# Mutating a minibinder against a PD-(D/E)XK nuclease superfamily protein

The target was a PD-(D/E)XK nuclease superfamily protein from Pseudomonadota, possibly a single domain of it.

Target sequence: MLHAITHNKSRVYQRYLGHREPGEKRASEEDEITALVMGPLAFLPASAIGAFWMALTKQGRPEAFPEGPVSHAEMRFWPRKNRTEPDMLVELWWGAEKWSLLIEFKWRAPLSGDDQLHKQWKNFLSQDEQKQALHIFIAPEVSAGIEAKDRDDIWKDHLLLRSWYDILNTLHGLKNSELLLHRWSEQVICFLEKLGVRPFCGFKKLGALELAPQRTEIFWKGFDGFVDLKVPEAPSVNAVQQIFFHAAGGRHG

Starting minibinder: GEEEENEELIEALVDEVIPALDRFAEEPTRESFQELFEKMKDVFREALERNPARLAEKLLRRYEDDEGAGDTAAFFLRMAREIFRG

None of these binders was made or assayed; all structures and binding effects are computed predictions.

## Step 1: glutamate 64 to arginine, aspartate 66 to threonine, glycine 68 to asparagine

These binder mutations were predicted to weaken binding greatly, leaving no reliable bound structure. Glu64 and Asp66, in helix 3, had made no lasting target contact, whereas the backbone of loop residue Gly68 had hydrogen-bonded to the target's Arg26. Glycine allows turns that other residues resist, so its loss may have mattered, but the three effects could not be separated.

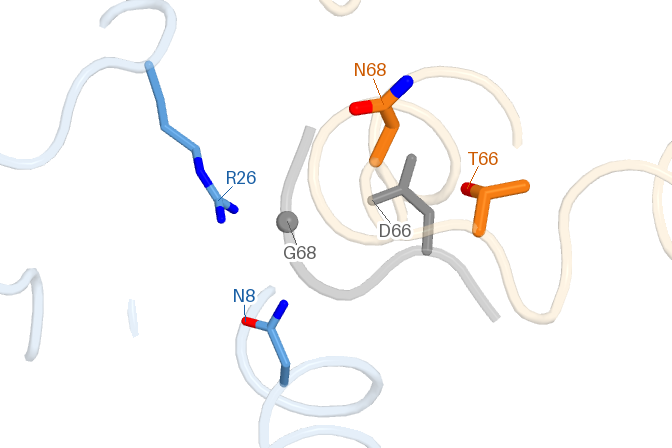
Glycine 68 to asparagine and aspartate 66 to threonine, overlaid on the parent pose near target Asn8 and Arg26, with old side chains gray, new ones orange and target residues blue. Here and below, any dashes link polar atoms that lie close in one sampled model; some don't hold up in repeat predictions, and the text doesn't count them.

## Step 2: lysine 41 to alanine, arginine 45 to lysine, arginine 85 to lysine

This variant was expected to be a much weaker binder and could not be placed with confidence. In helix 2, Lys41 had rested against target Ala42 and Phe43 and paired with Glu74, roles alanine is too short to fill. Binder Arg45 had hydrogen-bonded to the Ala42 backbone, and binder Arg85 had touched target Arg183. Keeping both of those positive charges did not rescue the combination.

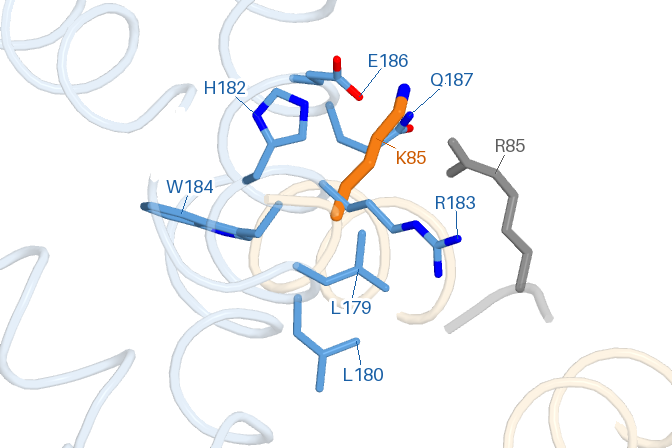
Arginine 85 to lysine, superimposed on the parent pose near target Leu180, Arg183 and Trp184.

## Step 3: glycine 68 to phenylalanine

With this mutation alone, the modelled interaction became far weaker and no dependable pose emerged. The loop that had hydrogen-bonded to target Arg26 probably needed glycine's flexibility or lacked room for a ring.

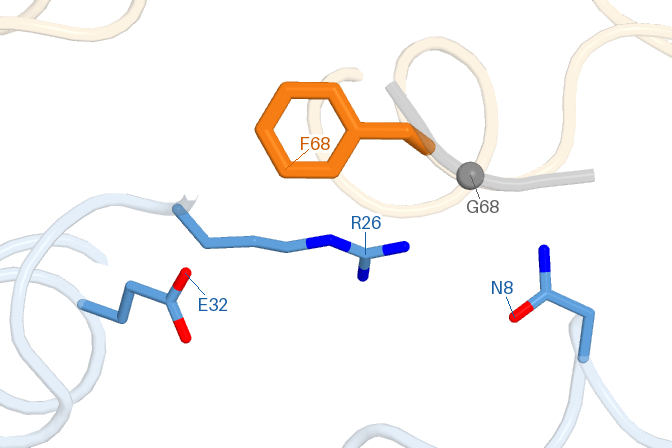
Glycine 68 to phenylalanine on the parent pose, beside target Asn8, Arg26 and Glu32.

## Step 4: arginine 30 to tryptophan, arginine 45 to valine, glutamate 67 to asparagine

Together these were expected to reduce affinity sharply, and the binding mode became uncertain. Arg30, in helix 2, had lain against target Trp78 and formed salt bridges with Asp31, Glu85 and Asp87, which neutral tryptophan cannot do. Valine also lacked Arg45's hydrogen-bonding side chain, while loop residue Glu67 had no stable contact to lose.

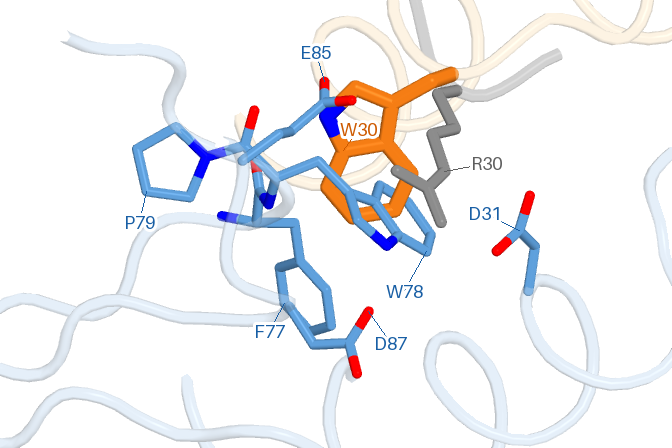
Arginine 30 to tryptophan on the parent pose, among target Asp31, Trp78, Glu85 and Asp87.

## Step 5: proline 28 to tyrosine, aspartate 71 to tryptophan, phenylalanine 76 to methionine

Binding was predicted to weaken severely, with no credible complex to inspect. In the binder's loops, Pro28 had shared a backbone hydrogen bond with target Ala27, and Asp71 had paired with target Arg15. Phe76, in helix 4, had covered the target's Leu36, Gly39, Pro40 and Phe43. The loss of a rigid loop residue, a charge or a ring could each have contributed.

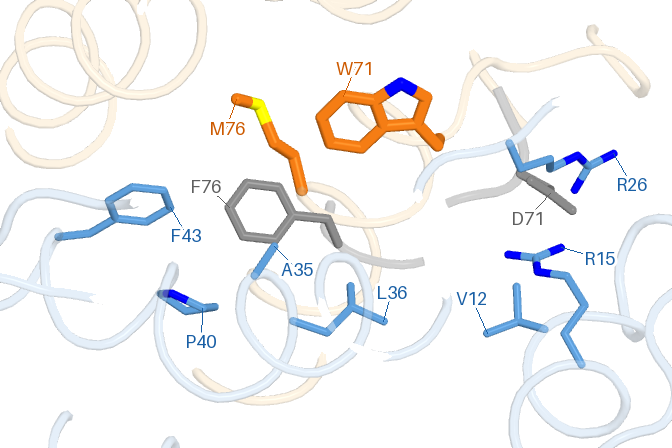
Aspartate 71 to tryptophan and phenylalanine 76 to methionine on the parent pose, near target Arg15, Leu36, Pro40 and Phe43.

## Step 6: arginine 45 to isoleucine, glutamate 64 to arginine, arginine 85 to serine

A far weaker binder was expected here, and its position on the target was unresolved. Isoleucine could not supply a side-chain hydrogen bond to target Ala42. Serine removed the like charge beside target Arg183, but also most of the side chain that had leaned on it. No single mutation could be blamed.

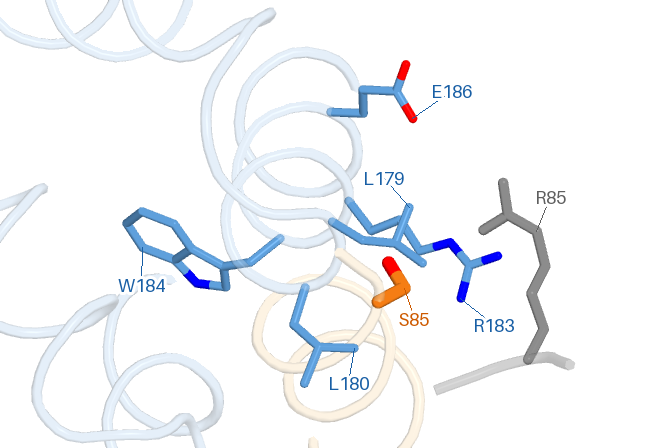
Arginine 85 to serine, overlaid on the parent pose near target Leu180, Arg183 and Trp184.

## Step 7: phenylalanine 44 to methionine, glycine 68 to alanine, glutamate 82 to aspartate

These modest chemical changes were predicted to weaken binding greatly and gave no trustworthy pose. Binder Phe44 had touched target Phe43, and binder Glu82 had reached target Gln187. The result fitted a need for glycine at 68, although losing the ring or shortening the acid might also have explained it.

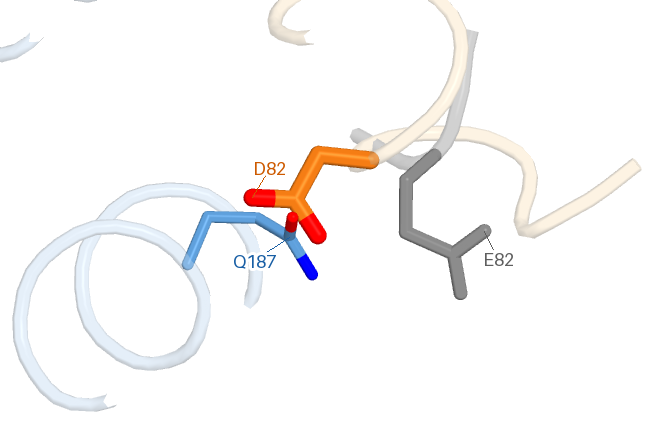
Glutamate 82 to aspartate on the parent pose, beside target Gln187.

## Step 8: glutamate 67 to aspartate

Predicted binding was essentially unchanged. Glu67 had made no persistent contact, and aspartate only grazed target Arg11, suggesting that the length of this acid mattered little. The starting design remained the parent sequence.

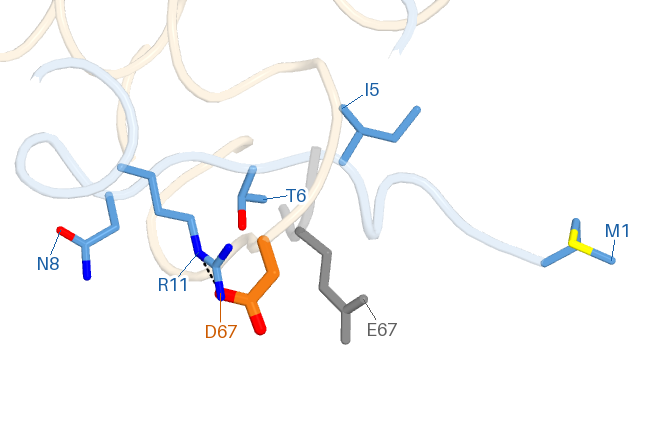
Glutamate 67 to aspartate near target Asn8 and Arg11.

## Step 9: arginine 30 to phenylalanine

This mutation was expected to reduce affinity drastically, and no convincing placement was found. A ring might suit target Trp78, but could not pair with Asp31, Glu85 or Asp87. Tested alone, it supported the inference from step 4 that this acidic patch favored a positive charge.

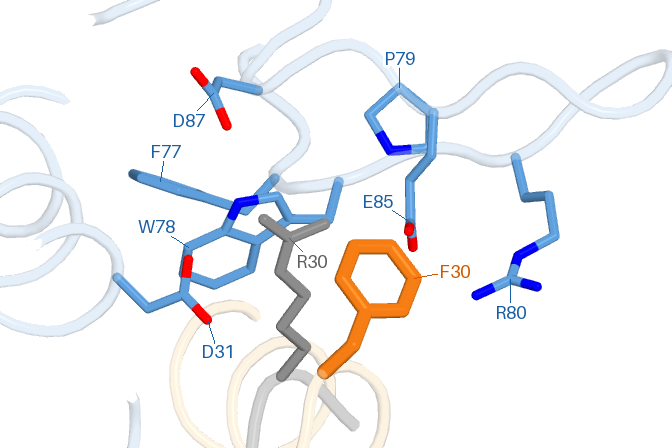
Arginine 30 to phenylalanine on the parent pose, facing target Asp31, Trp78, Glu85 and Asp87.

## Step 10: isoleucine 83 to arginine

The modelled interaction became much weaker. Ile83, in helix 4, had sat against target Trp184, its backbone hydrogen-bonded to Arg183. Arginine instead lay along target Phe43, Leu44, Pro45 and Leu180, bonding to the Phe43 backbone. The binder shifted, gaining contacts through Phe75 and Glu82 but losing some through Pro28, Phe37 and Lys41. A long, charged side chain probably fitted this nonpolar surface poorly.

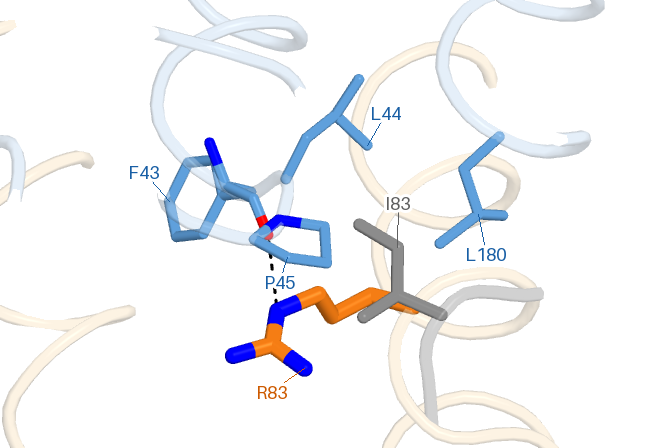
Isoleucine 83 to arginine, with the parent overlaid on the new pose, near target Phe43, Leu44, Pro45 and Leu180.

## Step 11: methionine 79 to asparagine

Asparagine was predicted to weaken binding substantially, leaving the pose undetermined. Met79 had extended from helix 4 onto target Leu36 and Pro40. A shorter, polar amide would probably cover these nonpolar residues poorly.

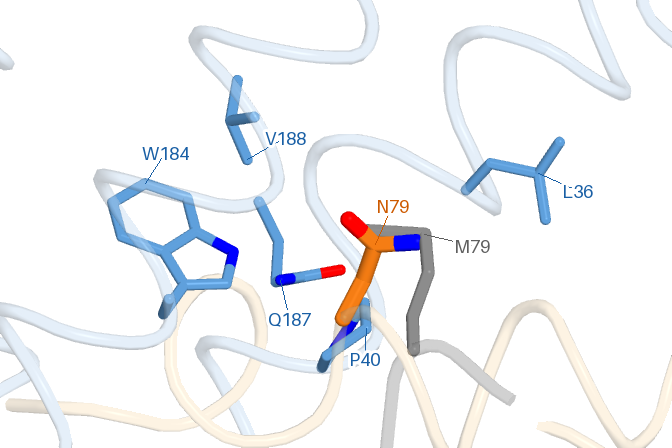
Methionine 79 to asparagine on the parent pose, near target Leu36, Pro40 and Trp184.

## Step 12: aspartate 66 to threonine

This mutation was predicted to strengthen binding, and the variant became the parent sequence. Neither residue made a lasting target contact, so the gain had no direct explanation. The pose shifted: binder Lys41 gained a hydrogen bond to the backbone of target Met75, while binder Pro28 lost its bond to target Ala27. The same mutation had appeared in step 1, where its companions had probably caused the damage.

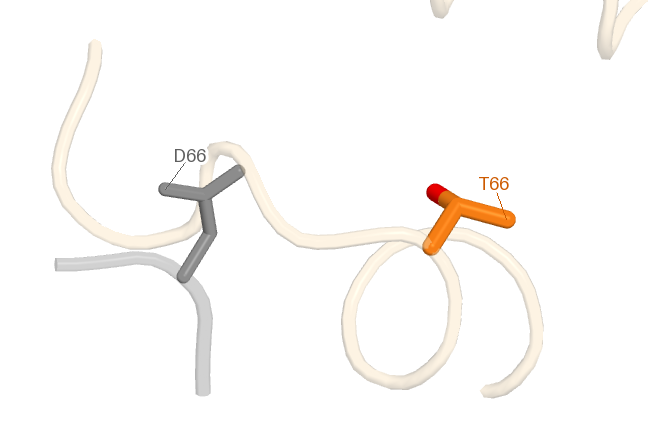
Aspartate 66 to threonine, with the parent overlaid on the new pose and no target residue close enough to draw.

## Step 13: alanine 25 to glycine, glutamate 26 to lysine, phenylalanine 75 to arginine

This combination was expected to enhance affinity and was carried forward as the parent sequence. Positions 25 and 26, in helix 1, had no stable target contact before or after. In helix 4, Phe75 had touched target Leu36 and Phe191; with the pose shifted, arginine kept Leu36 and reached Tyr16. Arginine can lie against aromatic rings while exposing its charge to water, but its contribution was not isolated.

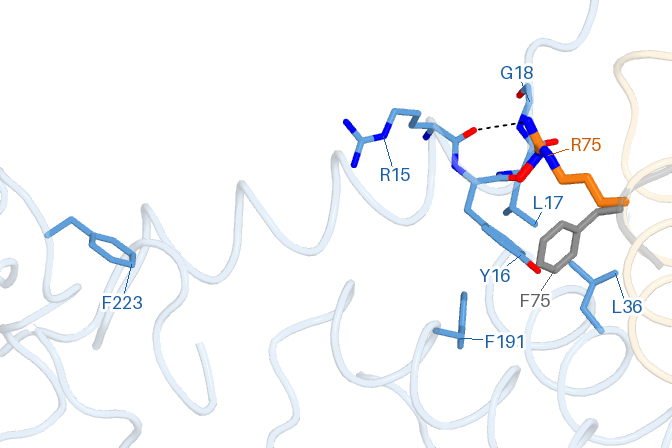
Phenylalanine 75 to arginine near target Tyr16, Leu36 and Phe191.

## Step 14: phenylalanine 33 to leucine, phenylalanine 37 to tyrosine, phenylalanine 84 to valine

The result was expected to be a much weaker binder, without a well-defined pose. Binder Phe33 had contacted target Ala35, Phe77 and Trp78; Phe37 had nestled among Gly39, Ala42, Phe43, Met75 and Phe77; and Phe84 had covered Phe43, Leu44 and Leu180. Shrinking two side chains and adding a hydroxyl to the other plausibly spoiled this nonpolar fit.

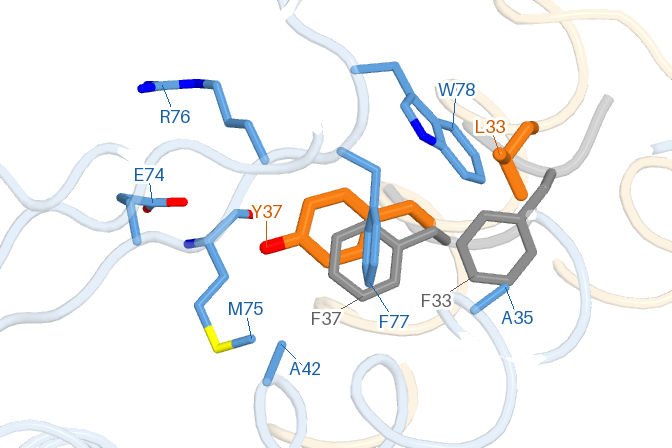
Phenylalanine 37 to tyrosine and phenylalanine 33 to leucine on the parent pose, near target Ala35, Met75, Phe77 and Trp78.

## Step 15: isoleucine 83 to tryptophan

Tryptophan was expected to reduce affinity markedly. It kept isoleucine's contacts with target Pro40 and Trp184 and added Leu41, Leu44 and Gln187, but the backbone bond to Arg183 disappeared. The binder moved, and its Phe37, Phe76 and Phe84 lost touch with target Met75, Gly39 and Phe43, respectively. As with arginine, a larger residue here seemed to unseat the rest of the interface.

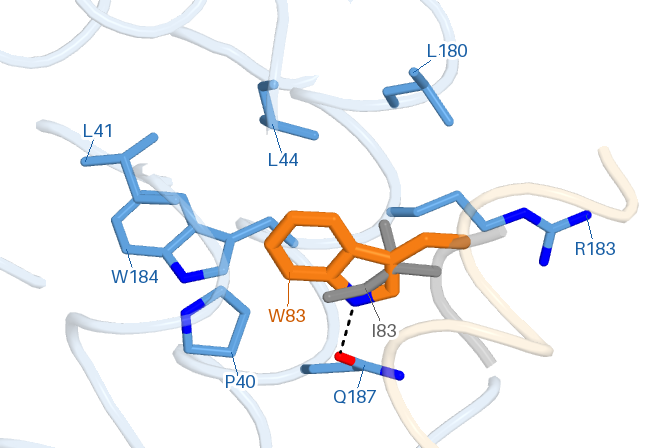
Isoleucine 83 to tryptophan among target Pro40, Leu41, Leu44, Trp184 and Gln187.

## Step 16: phenylalanine 37 to tyrosine, arginine 75 to methionine, phenylalanine 84 to asparagine

The modelled interaction grew far weaker. Tyr37 hydrogen-bonded to the backbone of target Met75 but no longer touched Gly39. The methionine at binder position 75 retained only target Leu36, and Asn84 held none of Phe84's contacts. In the shifted pose, binder Arg30 pressed against target Glu85, but binder Lys41 and Phe44 lost contacts. Lost nonpolar packing probably outweighed the new hydrogen bond, though the causes were entangled.

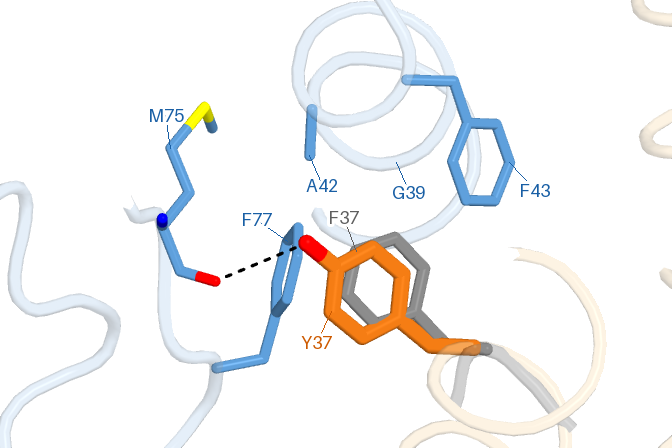
Phenylalanine 37 to tyrosine, with the parent overlaid on the new pose, near target Gly39, Phe43, Met75 and Phe77.

## The resulting design

The best design came from step 13 and carried Gly25, Lys26, Thr66 and Arg75. It was predicted to bind more strongly than the starting design, with a confidently modelled interface.

Final sequence: GEEEENEELIEALVDEVIPALDRFGKEPTRESFQELFEKMKDVFREALERNPARLAEKLLRRYEDTEGAGDTAARFLRMAREIFRG

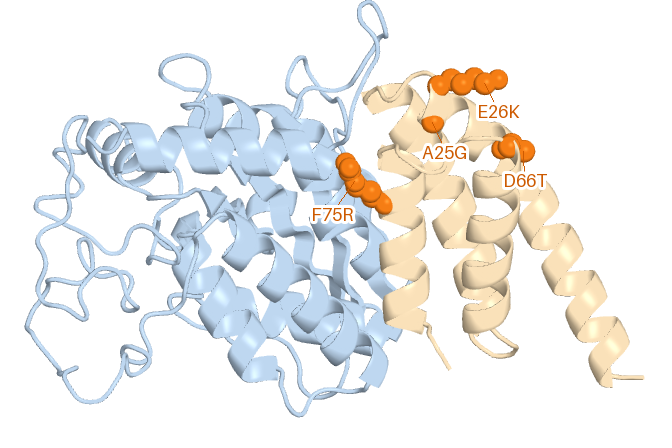
The final complex, with the target pale blue, the binder pale orange and the mutated side chains as orange spheres.

## What the target wanted from a binder

The predictions favored nonpolar side chains from helices 2 and 4 over the target's Leu36, Pro40, Phe43 and Phe77: phenylalanines at binder positions 33, 37, 44, 76 and 84, methionine at 79 and a compact isoleucine at 83. The phenylalanines at those positions were replaced only in combinations, so their individual importance was less certain.

Around this core, the models favored binder Arg30 against target Asp31, Glu85 and Asp87. The best design also paired its Lys41 and Arg45 with target Glu74 and set Arg75 against target Tyr16. Threonine at 66 helped without a steady contact of its own.

The predictions argued against an aromatic ring at binder position 30, a short polar residue at 79, larger residues at 83 and replacing Gly68. Extra contacts at one position did not pay when they displaced those elsewhere.